A nanobody against a PemK/MazF family toxin

The target, a type II toxin-antitoxin system toxin of the PemK/MazF family from Chromatiaceae: MFTGRPLPPLPPVVTEANWAAGFVHNCRQSLLLFGSNRSIPVPRRPVVEVRADGVRIVVLPCTSKTQSINLEFFELTPERIHWTRADAPRSYAFYRYETVPANALIGKKIGTMTHPARIDLMNWLKERY

The starting nanobody: EVQLVESGGGLVQPGGSLRLSCTASGMIGLVYIMGWYRQAPGNQRELAATIASNGYTEYADSVKGRFTISRDKNTVYLQMNSLKPEDTAVYYCHLQKYRIFGPSVHYWGQGTQVTVSS

Computed backbone of the complex, before any changes:
């Protein structure tokens, strides 16, 4: 099998065994496809961090629009996530992941998923992929 | 698997232009990054330009303003203007295919020579 020469070493590649801590950050909207066609643009959007992969991060974009009947969204209920702010809006993670450079994430994490929720999210994603 | 077919290299005088193309075939997935890396003799392979499946582009500082990457379906183009002798290198098409589970997979073309000389 022919392969090109590898680039300079990349950071360690994340596997399922290295599933991320379930952090949620705000992300620059301009680097995300989800929500990019809104008539009133928002400057940033929360994302669930799935894992790092080289210099990029695999993320699930979130929306605050109610999605209770939509099978494409995973709800971030109070049992599933510890938000850093008490008044955090309802949030739903979209199943179609994207990649963003690490510098697309703004500020500190804004939430952390519980361990059971990370397992639920993984299983929910496996049914879609 | 994914296969990458490059074309468009060659010999050009300084200040000239070339357009590289790379067509990906196979199971490239929905989330990927395509582009070119280049390697001059005695140097490490370095990024030149990339474009993600969502349209985000990235350029090495040494080529910004002179190179433009674009994508049409599974084909990526690199328009190289104002070429300089230091742009002489083998240009490799590269595709990084992401997966929701497990590490991304890297694919490389065979490379195409670009030579800029008088």
């Amino acid at each position: 099998m022919f392969t090109g020469r590898p680039l300079p070493p990349l950071p360690p590649v994340v596997t399922e065994a290295n599933w991320a801590a379930g952090f949620v950050h705000n992300c620059r909207q301009s680097l995300l496809l989800f929500g990019s066609n809104r008539s009133i643009p928002v400057p940033r959007r929360p994302v669930v961090e799935v894992r790092a992969d080289g210099v990029r991060i695999v993320v699930l974009p979130c929306t605050s629009k109610t999605q209770s009947i939509n099978l494409e969204f995973f709800e971030l209920t109070p049992e599933r996530i510890h938000w850093t702010r008490a008044d955090a809006p309802r949030s739903y993670a979209f199943y179609r992941y994207e990649t963003v450079p690490a510098n697309a994430l703004i500020g500190k994490k804004i939430g952390t998923m519980t361990h059971p929720a990370r397992i639920d999210l993984m299983n929910w994603l496996k049914e879609r992929y | 698997e994914v296969q990458l077919v490059e074309s468009g290299g060659g010999l050009v005088q300084p200040g000239g232009s070339l357009r590289l193309s790379c067509t990906a075939s196979g199971m490239i997935g929905l989330v990927y990054i395509m582009g070119w890396y280049r390697q001059a003799p005695g140097n490490q392979r370095e990024l030149a330009a990339t474009i993600a499946s969502n349209g985000y582009t990235e350029y090495a500082d040494s080529v910004k303003g002179r190179f433009t990457i674009s994508r049409d379906k599974n084909t990526v183009y690199l328009q190289m203007n104002s070429l300089k002798p230091e742009d002489t290198a083998v240009y490799y098409c590269h595709l990084q295919k992401y997966r929701i589970f497990g590490p991304s997979v890297h694919y490389w073309g065979q490379g195409t020579q670009v030579t800029v000389s008088s």

The site combined a strand region of the target, including Arg51, Asp53 and Arg56, with a largely nonpolar patch around Trp19, Met122, Leu125 and Tyr129. The nanobody met both through CDR3, with CDR1 and CDR2 adding contacts nearby. Numbering is sequential along each chain, rather than by an antibody scheme. All structures and binding effects were computed, not measured, and may be mistaken. Each variant was made from the best design so far, called the template, and compared with it.

The first variant had asparagine in place of Phe101 and glycine in place of Pro103, both in CDR3. The phenylalanine had rested against the target's Trp19, Met122, Leu125 and Lys126, while the proline only grazed Val14 and Asp53. The predicted effect was strongly unfavorable, and no reliable pose emerged. A small amide probably covered the nonpolar patch poorly, though glycine may also have loosened the loop.

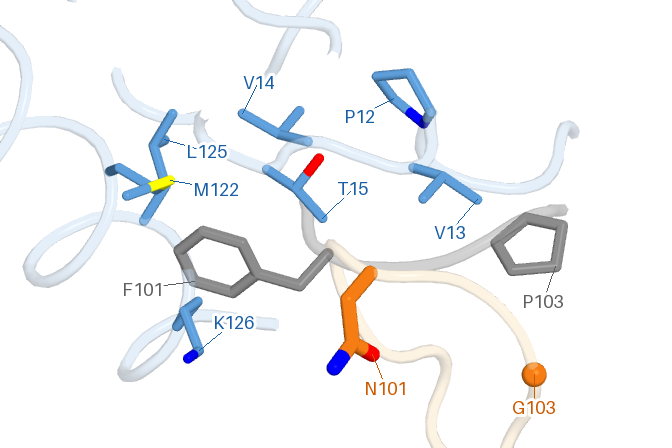
Asn101 and Gly103 near the target's Val14, Met122, Leu125 and Lys126, with old side chains gray, new ones orange and target residues blue. These views use one predicted model apiece and draw its polar contacts as dashes; the discussion ignores those that don't recur across predictions.

Next came aspartate in place of Arg99 and glutamine in place of Phe101. The arginine's backbone had hydrogen-bonded to the target's Arg51. The pair was predicted to destabilize binding greatly, leaving the complex uncertain. Glutamine again offered a polar group to a nonpolar surface, but its share could not be separated from aspartate's.

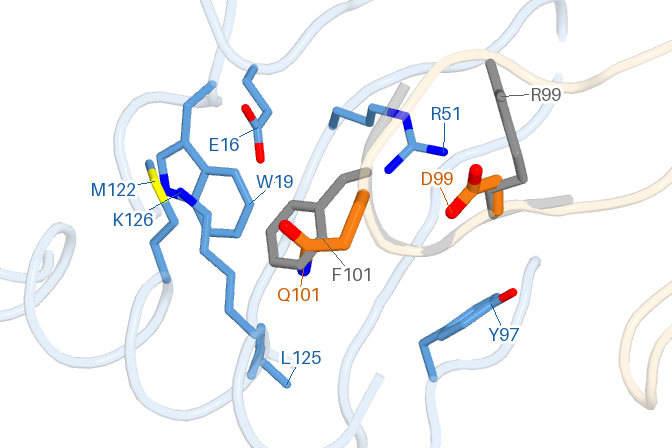
Asp99 and Gln101, laid onto the template's pose, near the target's Trp19, Arg51 and Leu125.

Another CDR3 variant carried leucine in place of Ile100 and isoleucine in place of Ser104. Ile100 had bonded through its backbone to the target's Arg51 and lain against Tyr97, Leu125 and Tyr129; Ser104 had bonded to Asp53 through both backbone and side chain. Introducing these substitutions sharply lowered predicted affinity, and the nanobody could not be placed with confidence. Isoleucine lacks the hydroxyl that suits a carboxylate, and leucine's different branching may have fitted less well.

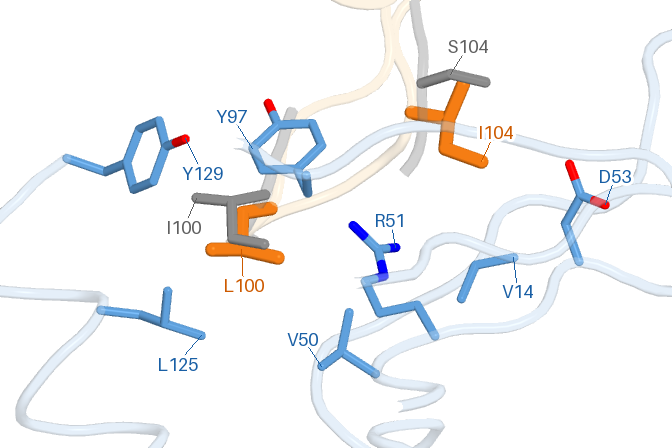
Leu100 and Ile104 with the target's Arg51, Asp53, Tyr97, Leu125 and Tyr129.

Glutamate in place of Tyr56, in CDR2, was then combined with aspartate in place of Arg99 and methionine in place of Phe101. The tyrosine had leaned on the target's Leu31. Computationally, this variant bound far less well than the template and had no dependable pose. Losing two rings from nonpolar contacts was a plausible cause, although the added negative charge may have contributed.

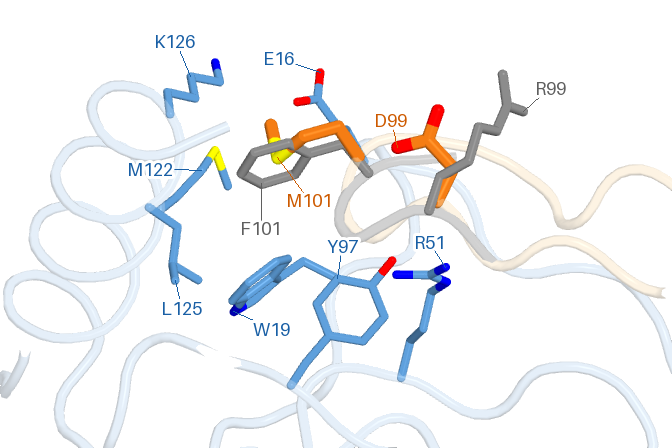
Asp99 and Met101, laid onto the template's pose, near the target's Trp19, Arg51 and Met122.

The following variant had isoleucine in place of Tyr56 and tryptophan in place of Tyr98. In CDR3, Tyr98 had packed against the target's Asp53, Arg56 and Thr99, with a backbone hydrogen bond to Tyr97. The modelled interaction was severely undermined, and no clear arrangement was found. The larger indole may have been crowded, or isoleucine may have covered the target's Leu31 poorly.

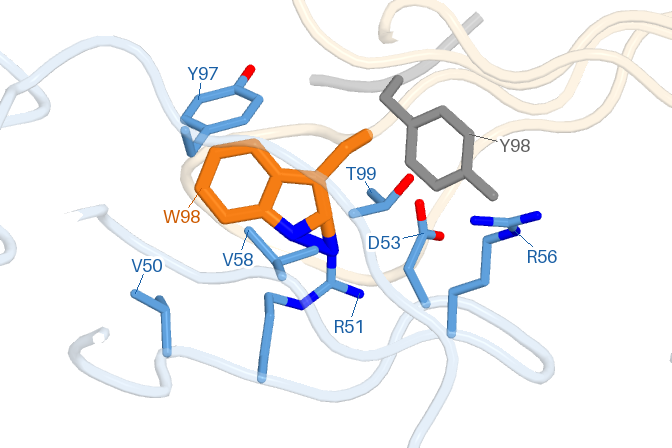
Trp98 among the target's Asp53, Arg56, Val58, Tyr97 and Thr99.

Histidine in place of Tyr98 altered the same contact on its own. It weakened predicted affinity greatly, with no trustworthy pose. The position was thus sensitive in itself, perhaps because a smaller, more polar ring could not reproduce the packing of a six-membered one.

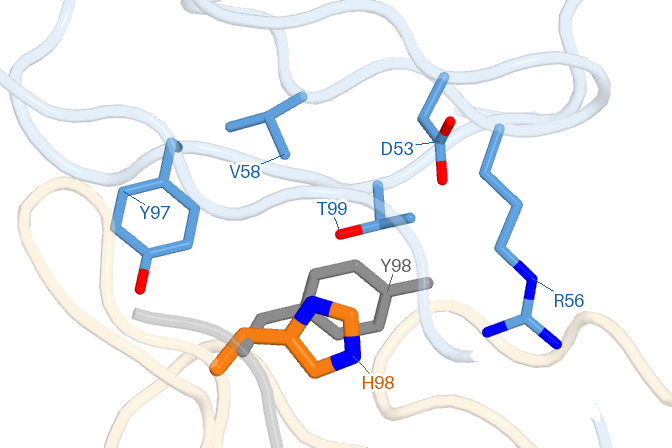
His98 beside the target's Asp53, Arg56, Val58, Tyr97 and Thr99.

Aspartate in place of Tyr98 and leucine in place of Phe101 removed the rings facing the target's Arg56 and Leu125, respectively. The prediction was highly unfavorable, and the binding geometry was unresolved. Aspartate would have brought negative charge near the target's Asp53, while leucine offered less surface than phenylalanine; either could have mattered.

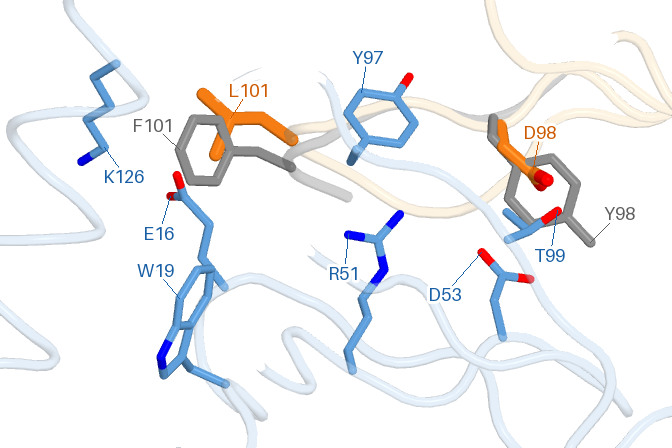
Asp98 and Leu101, laid onto the template's pose, near the target's Trp19, Asp53, Thr99 and Lys126.

Phenylalanine in place of Tyr98 removed only the hydroxyl from the ring lying against the target's Asp53, Arg56 and Thr99. This substitution was predicted to stabilize binding, and the variant became the template. Phe98 kept the same packing partners and the backbone bond to the target's Tyr97. The contacts did not explain the gain, though a hydroxyl without a good partner may have been costly to bury.

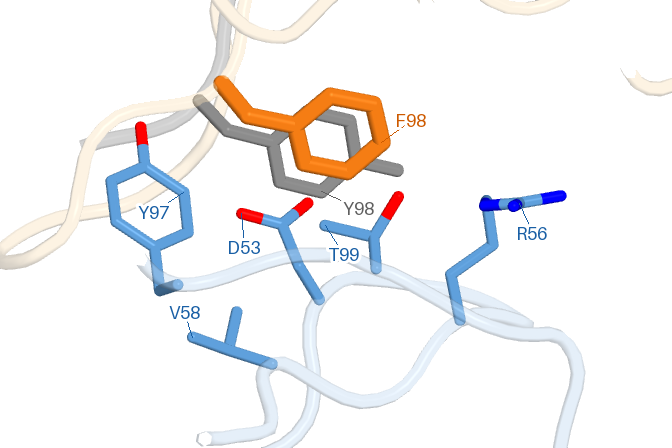
Phe98 against the target's Asp53, Arg56, Val58, Tyr97 and Thr99.

Valine in place of Thr50 changed a CDR2 residue that had made no consistent contact with the target. Its introduction lowered predicted affinity considerably. The valine merely brushed the target's Arg56, too little to account for so large a loss.

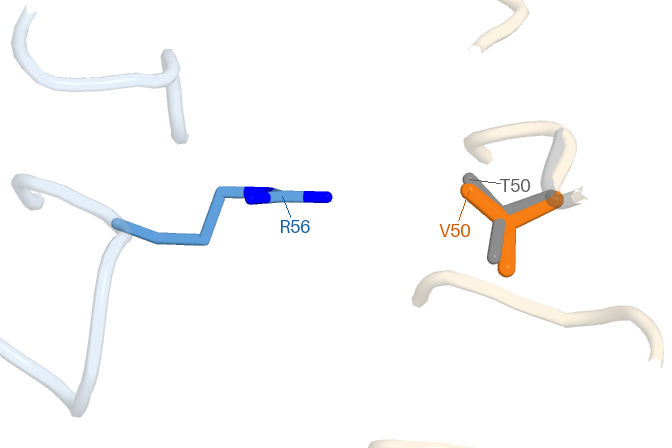
Val50 near the target's Arg56, with the old nanobody laid onto the new pose.

Isoleucine in place of Val31, in CDR1, came with leucine in place of Phe101. The valine had touched the target's Tyr97, and in this template the phenylalanine lay on Met122, Leu125 and Lys126. In the calculation, the variant bound much more weakly than the template and lacked a convincing pose. Nonpolar character alone was apparently insufficient, suggesting that shape mattered at one or both positions.

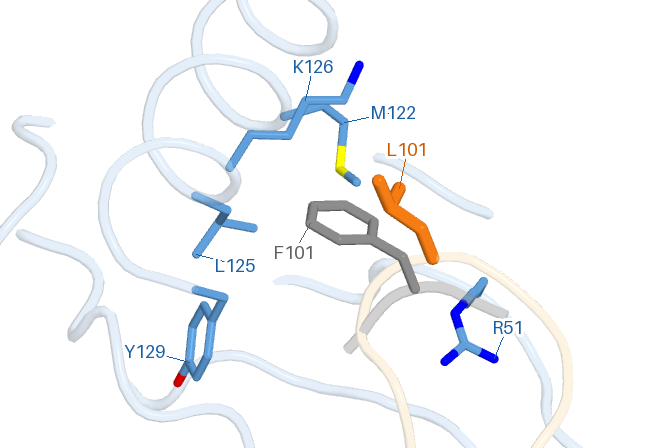
Leu101 near the target's Met122, Leu125, Lys126 and Tyr129.

Tyrosine in place of Val105 enlarged a CDR3 residue that had no lasting contact with the target. The predicted interaction was essentially undisturbed, and the template was retained. The tyrosine found no steady partner either, which probably explained its neutrality.

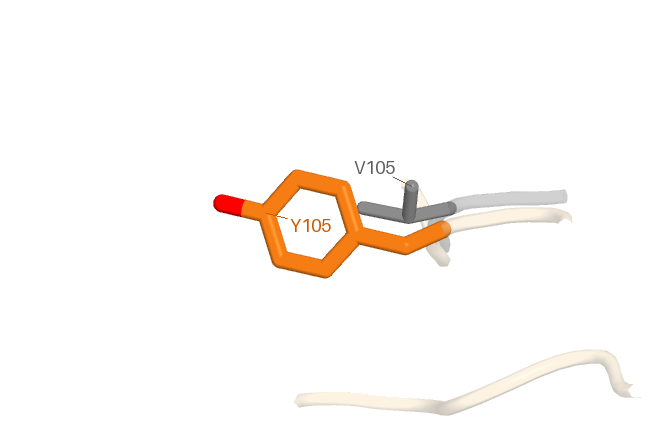
Tyr105, with no target residue close enough to be drawn.

A further variant had leucine in place of Asn54, threonine in place of Phe98 and tryptophan in place of Phe101. Asn54, in CDR2, had hydrogen-bonded to the backbone of the target's Leu31, and the rings had packed against the strand region and the nonpolar patch. Together these substitutions greatly weakened predicted affinity, and no credible complex resulted. Leucine's side chain cannot hydrogen-bond, threonine is much smaller than phenylalanine and tryptophan is bulkier, so any might have contributed.

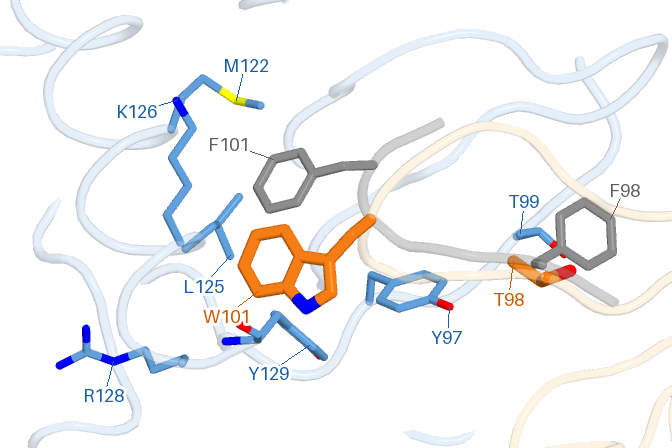
Thr98 and Trp101, laid onto the template's pose, near the target's Tyr97, Thr99, Leu125 and Lys126.

Valine in place of Ile33, valine in place of Thr50 and phenylalanine in place of Arg99 then altered all three CDRs. Ile33 had packed against the target's Arg56, Thr50 had no regular partner, and Arg99 had made its backbone bond to Arg51. The predicted effect was favorable, and all three were carried forward. Val33 and Phe99 preserved those contacts, while Val50 grazed the target's Arg56. Elsewhere, the nanobody's Val31 gained packing against the target's Glu98 and Thr99, and its Asn54 gained a hydrogen bond to Glu98. Removing a positive charge near the target's Arg51 may have helped, as may a subtle reseating of the loops, but no substitution could be credited singly. Val50, damaging alone in the earlier prediction, evidently depended on its context.

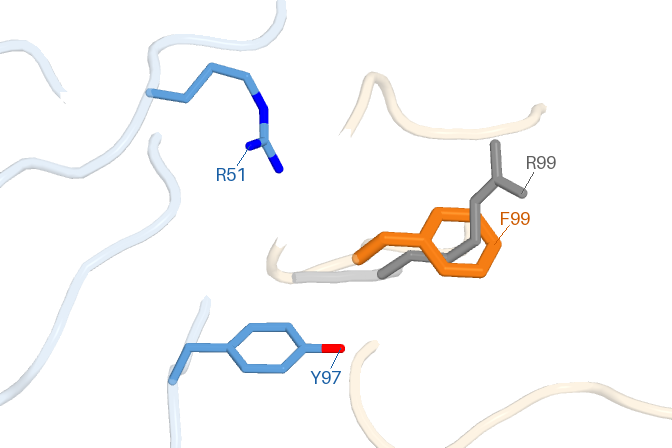
Phe99 beside the target's Arg51 and Tyr97.

Tryptophan in place of Gly102 was paired with tyrosine in place of Val105. The glycine had supplied a backbone bond to the target's Arg51, and the valine had previously lacked a steady partner. The pair was computed to stabilize binding and entered the template. Trp102 kept the backbone bond and settled against the target's Pro11 and Pro12, while Tyr105 only skimmed Pro9. Aromatic faces pack well on proline rings, making tryptophan the likelier contributor, although it was never tested alone.

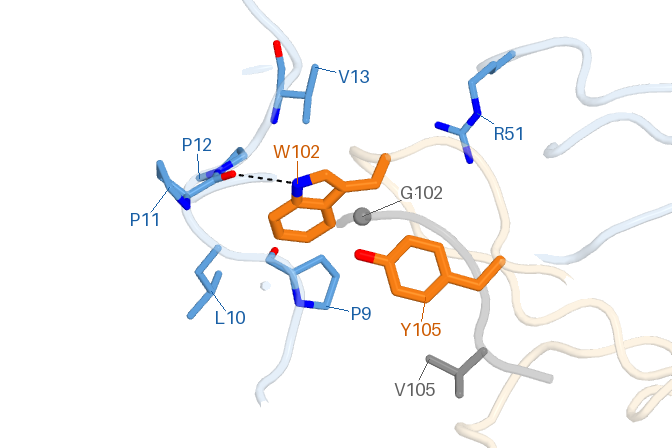
Trp102 and Tyr105 with the target's Pro9, Pro11, Pro12 and Arg51.

Tyrosine in place of Phe101 added a hydroxyl to a ring that now touched the target's Val14, Trp19, Leu125 and Lys126. Introducing it lowered predicted affinity steeply. Of those partners, only Val14 remained. The patch probably had neither room nor a bonding partner for the hydroxyl, which displaced the ring.

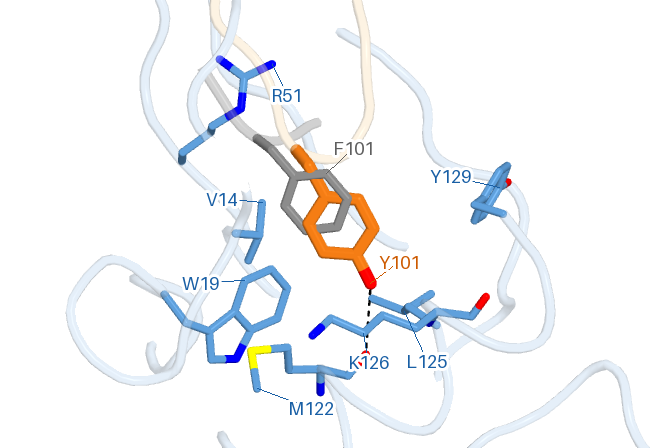
Tyr101 near the target's Val14, Trp19, Leu125 and Lys126.

The best design thus carried Val33, Val50, Phe98, Phe99, Trp102 and Tyr105. It was predicted to bind far better than the starting nanobody, with a confidently modelled interface.

Its sequence was: EVQLVESGGGLVQPGGSLRLSCTASGMIGLVYVMGWYRQAPGNQRELAAVIASNGYTEYADSVKGRFTISRDKNTVYLQMNSLKPEDTAVYYCHLQKFFIFWPSYHYWGQGTQVTVSS

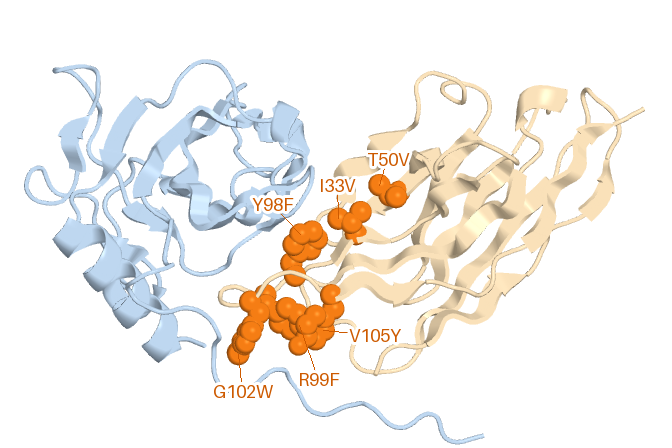
The final complex, with the target pale blue, the nanobody pale orange and side chains that differ from the start as orange spheres.

The predictions favored a CDR3 with phenylalanine at 98, against the target's Asp53, Arg56, Val58 and Thr99, and phenylalanine at 101, against Val14, Trp19, Leu125 and Lys126. An added hydroxyl was disfavored on either ring, as was histidine at 98, and every variant lacking Phe101 fared much worse. Backbone bonds from positions 99, 100 and 102 held the loop to the target's Arg51, and 99 and 102 accommodated large aromatic side chains, the latter reaching the target's prolines. The favored design also kept nonpolar Ile100 against the target's Leu125 and Tyr129, and a hydroxyl at 104 for Asp53. Around this core, small nonpolar residues at 31 and 33, an amide at 54 and a ring at 56 provided support, while Glu58 and Gln96 gave the target's Arg56 polar partners, though none of these was tested singly. The substitutions to avoid, on these predictions, were valine at 50 by itself and those that made the core packing residues more polar or changed their shape.